The target is a STAS-like domain-containing protein from Lactobacillaceae, and the sequence shown may be just one domain of it. The site is a mostly helical surface where aromatic and aliphatic side chains lie among charged ones. The binder is a nanobody, numbered sequentially along its chain, as is the target. All structures and outcomes here are computed from models of the interface, not measured.

Target sequence: MKKIELSFDSSLRGLVGFSYGKENFKEQVENQVNSNFDEEIEIIFPDNITRIASSFTQGFFNKLISTYGYYDVIKHVTVKTQSDGLTRRVFKGLE

Starting nanobody: QVQLQESGGGLVQPGGSLRLSCAASGRIDSTDLMSWFRQAPGKEREFVAVALSSPRHRFYADSVQGRFTVSRDDAKNTVYLQMNSLKPEDTAVYYCAIRSILGPFSEYDYWGQGTQVTVSS

At the start, the binder's CDR1 lies mainly against target R88 and K92, and CDR2 against target Y70, Y71, K92 and E95. CDR3 reaches target I74, K75, D84, T87, R88 and F91. Each design edits the parent, meaning the best binder so far.

Does T31V/S53L retain less affinity for the target than the parent?

Prediction: Yes, far less. In the parent, T31 in CDR1 hydrogen-bonds to target R88 and rests against R88 and K92, while S53 in CDR2 hydrogen-bonds to target K92 and E95. The variant has no reliable pose. Removing both hydroxyls beside charged residues may be costly, but the two effects cannot be separated.

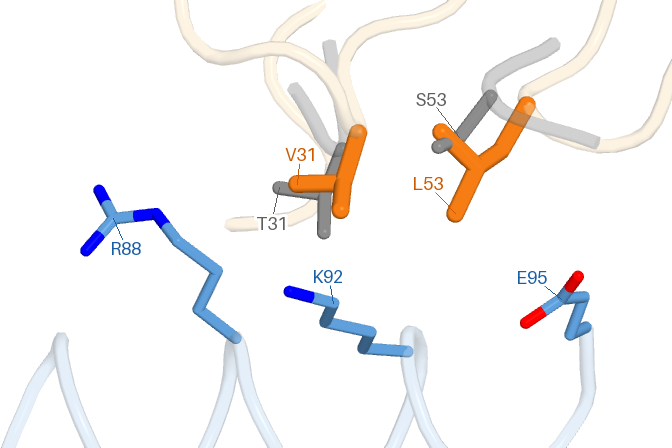
T31V/S53L near target R88, K92 and E95, with old side chains gray, new ones orange and target residues blue. Only one of the repeated predictions is pictured each time, with dashes for its possible hydrogen bonds; the description keeps to bonds found in a majority of the models.

Is I101Y a gain or a loss for binding?

Prediction: Seemingly a large loss. I101 in CDR3 sits against the target's hydrophobic I74 and F91, and with tyrosine the model cannot place the binder confidently. This single edit suggests that a bulky ring with a polar tip suits the spot poorly.

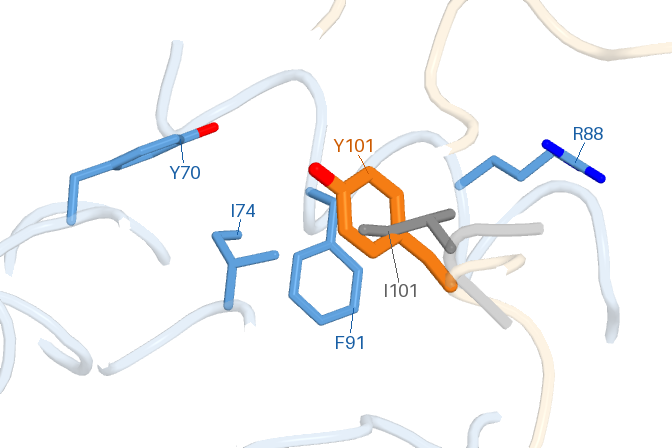
I101Y with target Y70, I74, R88 and F91.

Does L52K/S53H make the binder stick better?

Prediction: No, binding becomes much worse. In CDR2, L52 leans on target Y70, next to S53 and its hydrogen bonds to target K92 and E95. No dependable pose emerges. A charge in place of leucine's hydrophobic contact could be the trouble, though histidine may contribute.

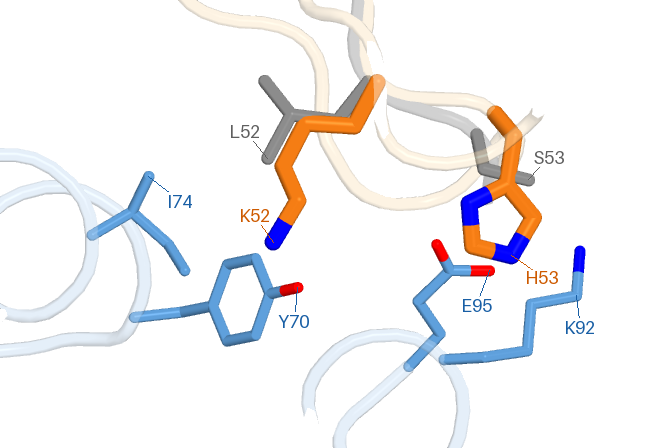
L52K/S53H laid onto the parent's pose, with target Y70, I74, K92 and E95.

With L52F/L102F, is binding tightened or loosened?

Prediction: Greatly loosened, by the look of it. Binder L52 touches target Y70, and L102 in CDR3 lies along target D84, T87 and R88. Phenylalanine keeps both positions hydrophobic, yet the binder's placement becomes uncertain, so shape or size may matter at one or both.

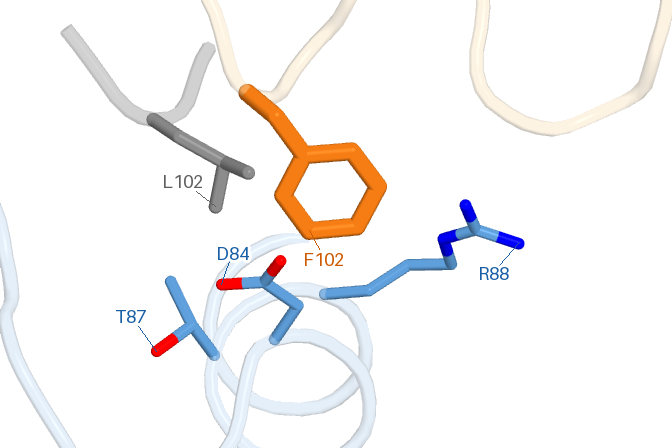
L102F with target D84, T87 and R88.

Would S54T/L102F be worth keeping for binding?

Prediction: No, binding declines sharply. S54 in CDR2 touches target E95, binder L102 has the helix contacts just described, and the variant finds no convincing pose. L102F is shared with the previous design, which makes it a suspect, but it has not been tested alone.

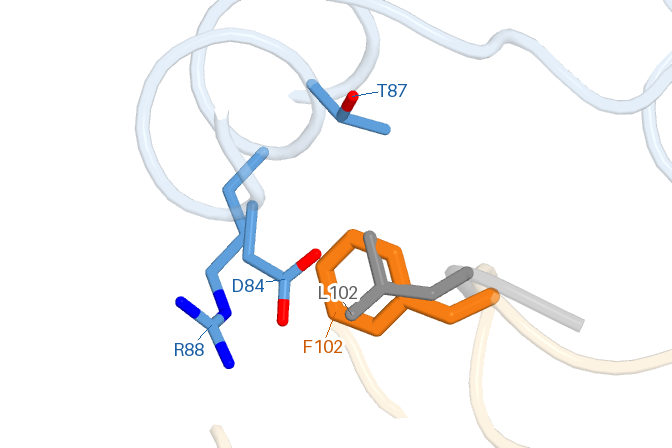
L102F beside target D84, T87 and R88.

Does F59Y/F105N retain less affinity than the parent?

Prediction: No, it holds more. Y59 in CDR2 stays against target Y71, and N105 in CDR3 stays against target K75, as the phenylalanines did. Binder S30 also gains a hydrogen bond to target K92. A polar amide may be a better neighbor for lysine, but the contacts do not show which edit helps. Both are carried forward in the new parent.

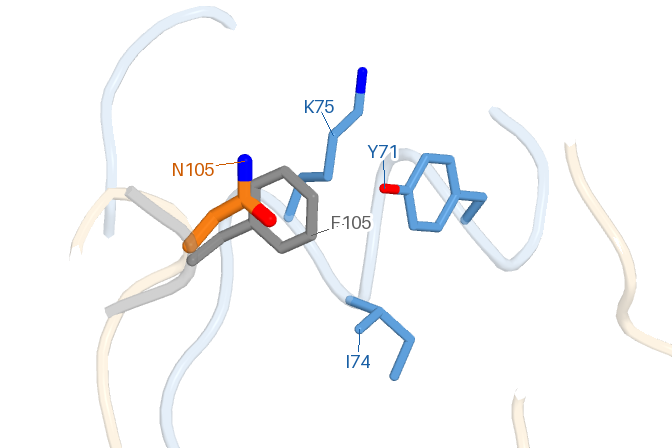
F105N with target Y71, I74 and K75.

Is S30E/I101E a gain or a loss for binding?

Prediction: Seemingly a heavy loss. The edits replace S30 in CDR1, which hydrogen-bonds to target K92, and I101, which meets target I74 and F91. The resulting pose cannot be trusted. A carboxylate against hydrophobic residues is a likely burden, consistent with the I101Y result, although S30E could add to it.

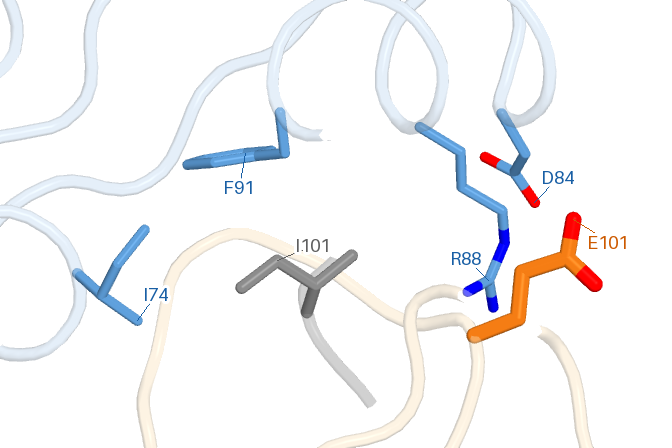
I101E laid onto the parent's pose, with target I74, D84, R88 and F91.

Does H57R make the binder stick better?

Prediction: No, it makes binding worse. H57 in CDR2 contacts target Y70 and E95. Arginine keeps Y70 but trades E95 for a hydrogen bond to the backbone of target L94. Binder S53 and the backbone of S54 gain hydrogen bonds to target E95, while binder S100 loses its bond to target R88. The new bonds apparently do not repay the rearrangement, though the contacts leave the reason unclear.

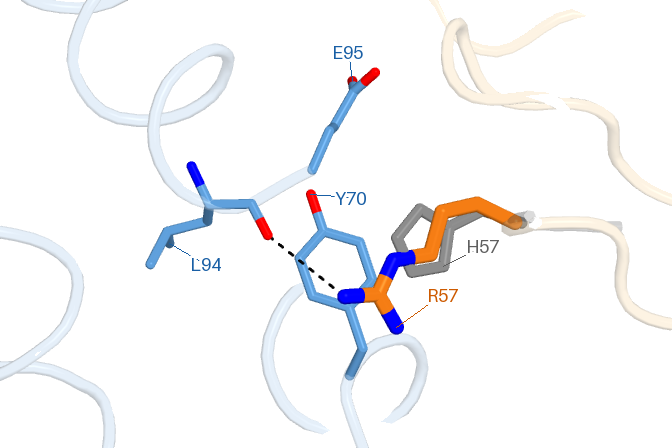
H57R with target Y70, L94 and E95.

With S54R/H57I, is binding tightened or loosened?

Prediction: Much loosened, it appears. Both CDR2 residues touch target E95 in the parent, and H57 also touches target Y70. Arginine could in principle pair with the glutamate, but the model settles on no clear pose. Crowding at 54 or the loss of the ring at 57 could be responsible.

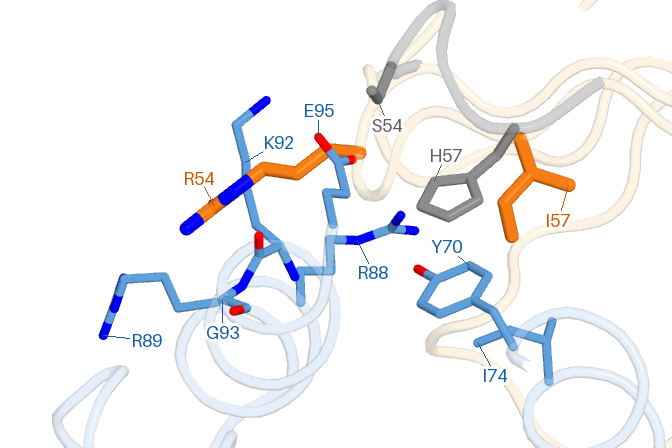
S54R/H57I laid onto the parent's pose, with target residues including Y70, K92 and E95.

Would H57W/L102R be worth keeping for binding?

Prediction: No, binding falls steeply. Tryptophan puts a larger ring where H57 meets target Y70 and E95. Arginine replaces L102 beside target D84, T87 and R88, where it could meet a like charge as well as an opposite one. With no credible pose, neither edit can be singled out.

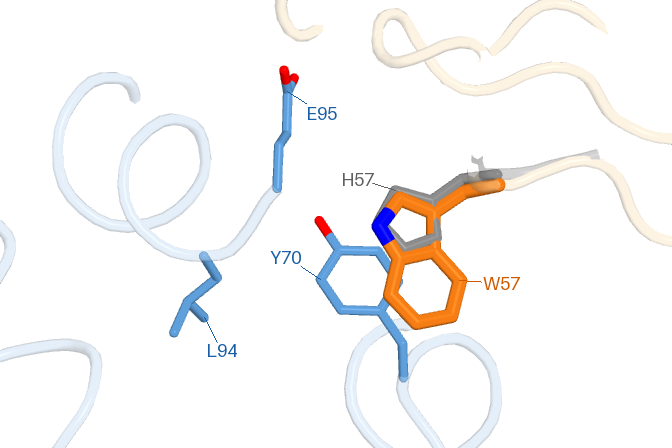
H57W laid onto the parent's pose, with target Y70, L94 and E95.

Does L102Y/N105D retain less affinity than the parent?

Prediction: Yes, much less. In CDR3, L102 lies along target D84, T87 and R88, and N105 touches target K75. Aspartate looks like a natural partner for that lysine, but the variant cannot be placed with confidence. Another larger side chain at 102 may be the obstacle, though again it comes with a second edit.

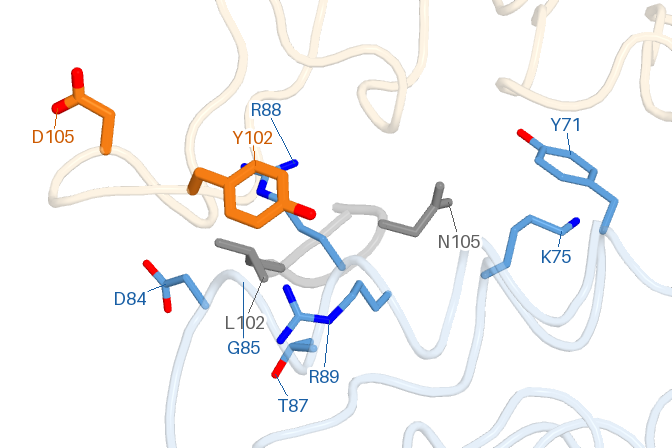
L102Y/N105D laid onto the parent's pose, with target residues including K75, D84, T87 and R88.

Is D29G/L33F a gain or a loss for binding?

Prediction: Seemingly a loss. In CDR1, D29 forms a salt bridge with target R88, whereas glycine makes no lasting contact. L33 only grazes target Y71 and I74, while F33 settles against I74, as does binder L52. Binder S30 switches its hydrogen bond from target K92 to R88, and binder T31 loses its hold on R88. The added hydrophobic contact probably fails to offset the disrupted polar network.

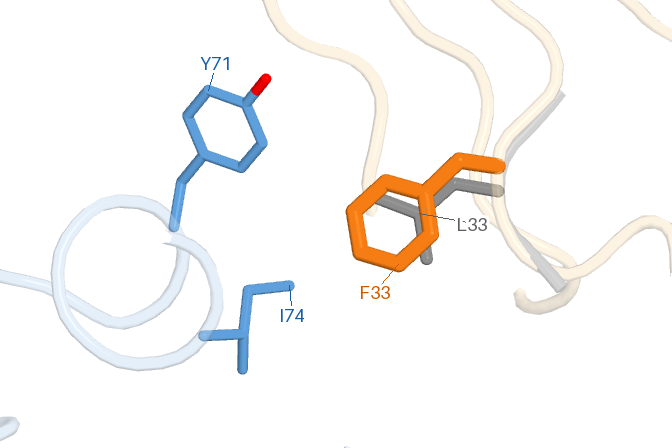
L33F with target Y71 and I74.

Does L52P/S53Y make the binder stick better?

Prediction: No, binding weakens. P52 keeps the leucine's contact with target Y70. S53 hardly reaches target K92 and E95 in this parent, while Y53 lies against both and makes a backbone hydrogen bond with E95. However, binder I101 loses contact with target I74. The reshaped CDR2 may shift the binder at the expense of that hydrophobic contact.

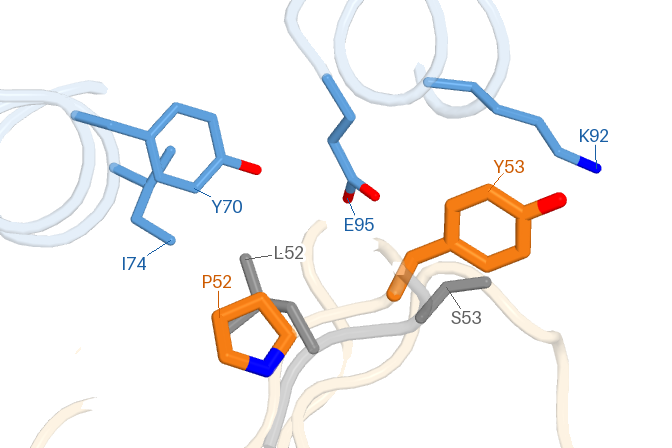
L52P/S53Y with target Y70, I74, K92 and E95.

With S54N, is binding tightened or loosened?

Prediction: Tightened, by the look of it. Asparagine touches target E95 just as serine did, and nearby binder L52 gains contact with target I74. The edit acts alone and so earns the credit, perhaps by seating CDR2 better, since it shows no new bond of its own. S54N is carried forward in the new parent.

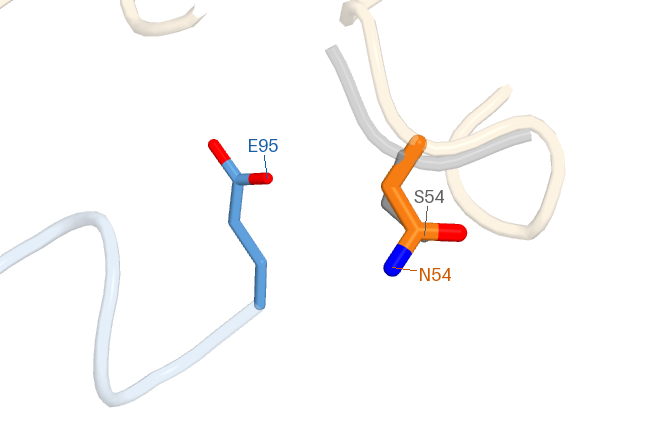
S54N with target E95.

Would H57K/P104R be worth keeping for binding?

Prediction: No, binding declines greatly. H57 in CDR2 contacts target Y70 and E95, while P104 in CDR3 merely brushes target E40 and T78. Both new positive charges could lie near glutamates, yet no reliable pose results. The earlier H57R result casts suspicion on lysine, another long, charged replacement for the ring.

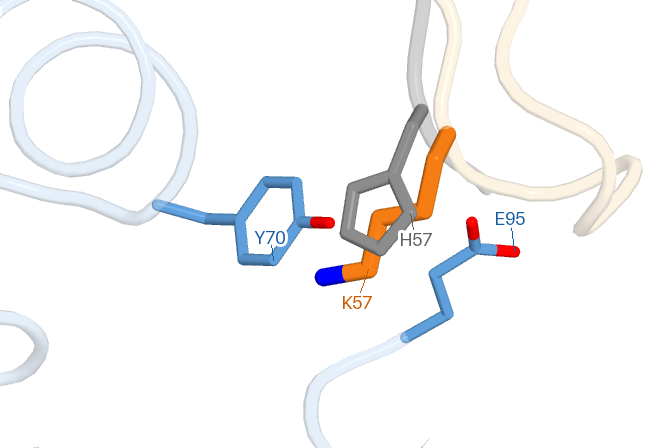
H57K with target Y70 and E95.

Does S53R/P104R retain less affinity than the parent?

Prediction: No, it holds more. S53 has no stable contact in this parent, but R53 lies against target K92 and E95 and forms a salt bridge with E95, despite the lysine's like charge. R104 reaches target M1 and E40, forming a salt bridge with E40. The binder gives up the hydrogen bonds from its S30 to target K92 and from its S100 to target R88, along with H57's contact with target E95.

The new salt bridges plausibly outweigh these losses, though neither arginine is tested alone. P104R is tolerated here, which further implicates H57K in the previous design. Both edits are kept.

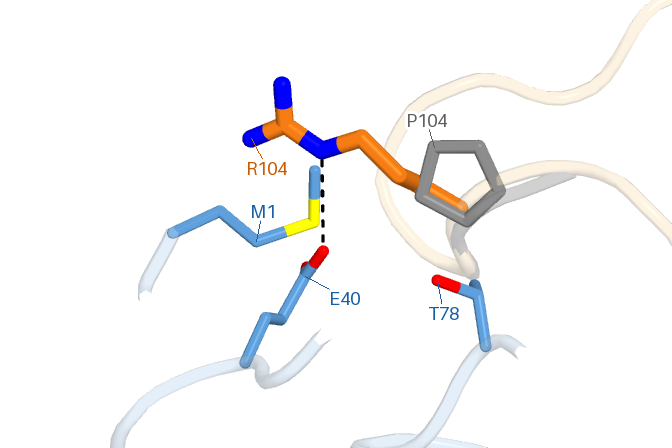
P104R with target M1, E40 and T78.

The best design overall carries S53R/S54N/F59Y/P104R/F105N. It is predicted to bind far better than the starting nanobody, with moderate confidence in the modelled interface.

Final nanobody: QVQLQESGGGLVQPGGSLRLSCAASGRIDSTDLMSWFRQAPGKEREFVAVALRNPRHRYYADSVQGRFTVSRDDAKNTVYLQMNSLKPEDTAVYYCAIRSILGRNSEYDYWGQGTQVTVSS

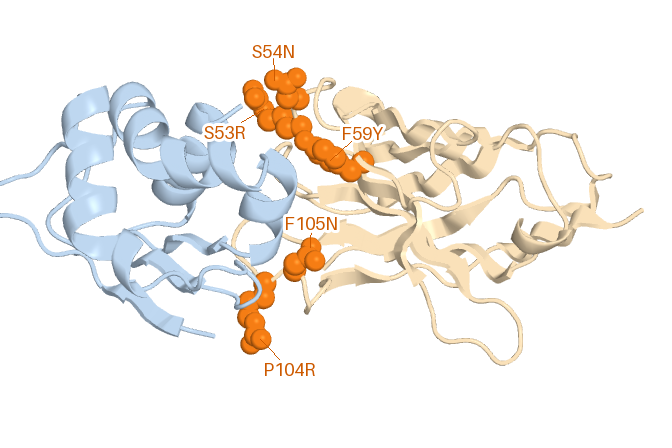
The whole final complex, with the target pale blue, the binder pale orange and side chains that differ from the start as orange spheres.

For this target, the predictions favor a close-fitting hydrophobic center bordered by complementary charges. The center uses aliphatic binder residues: I101 against target I74 and F91, L52 against target Y70 and I74, and L102 along target D84, T87 and R88. Binder L33 adds contact with target I74, while binder F47, V50 and Y59 cover target Y71. The ring of binder H57 is best left against target Y70.

At the border, the predictions favor acidic D29 and D32 and the hydroxyl of T31 facing target R88. They also favor arginines at binder 53 and 104, paired with target E95 and E40, and neutral asparagines at binder 54 and 105, beside target E95 and K75.

The models argue against bulk or charge at binder 101, larger side chains at 102, replacing L52 or H57, and stripping away the polar contacts with target R88. Of these warnings, only I101Y and H57R rest on single edits. An opposite charge nearby is not enough to promise a predicted gain, and the side chain probably has to reach its partner without unsettling the center.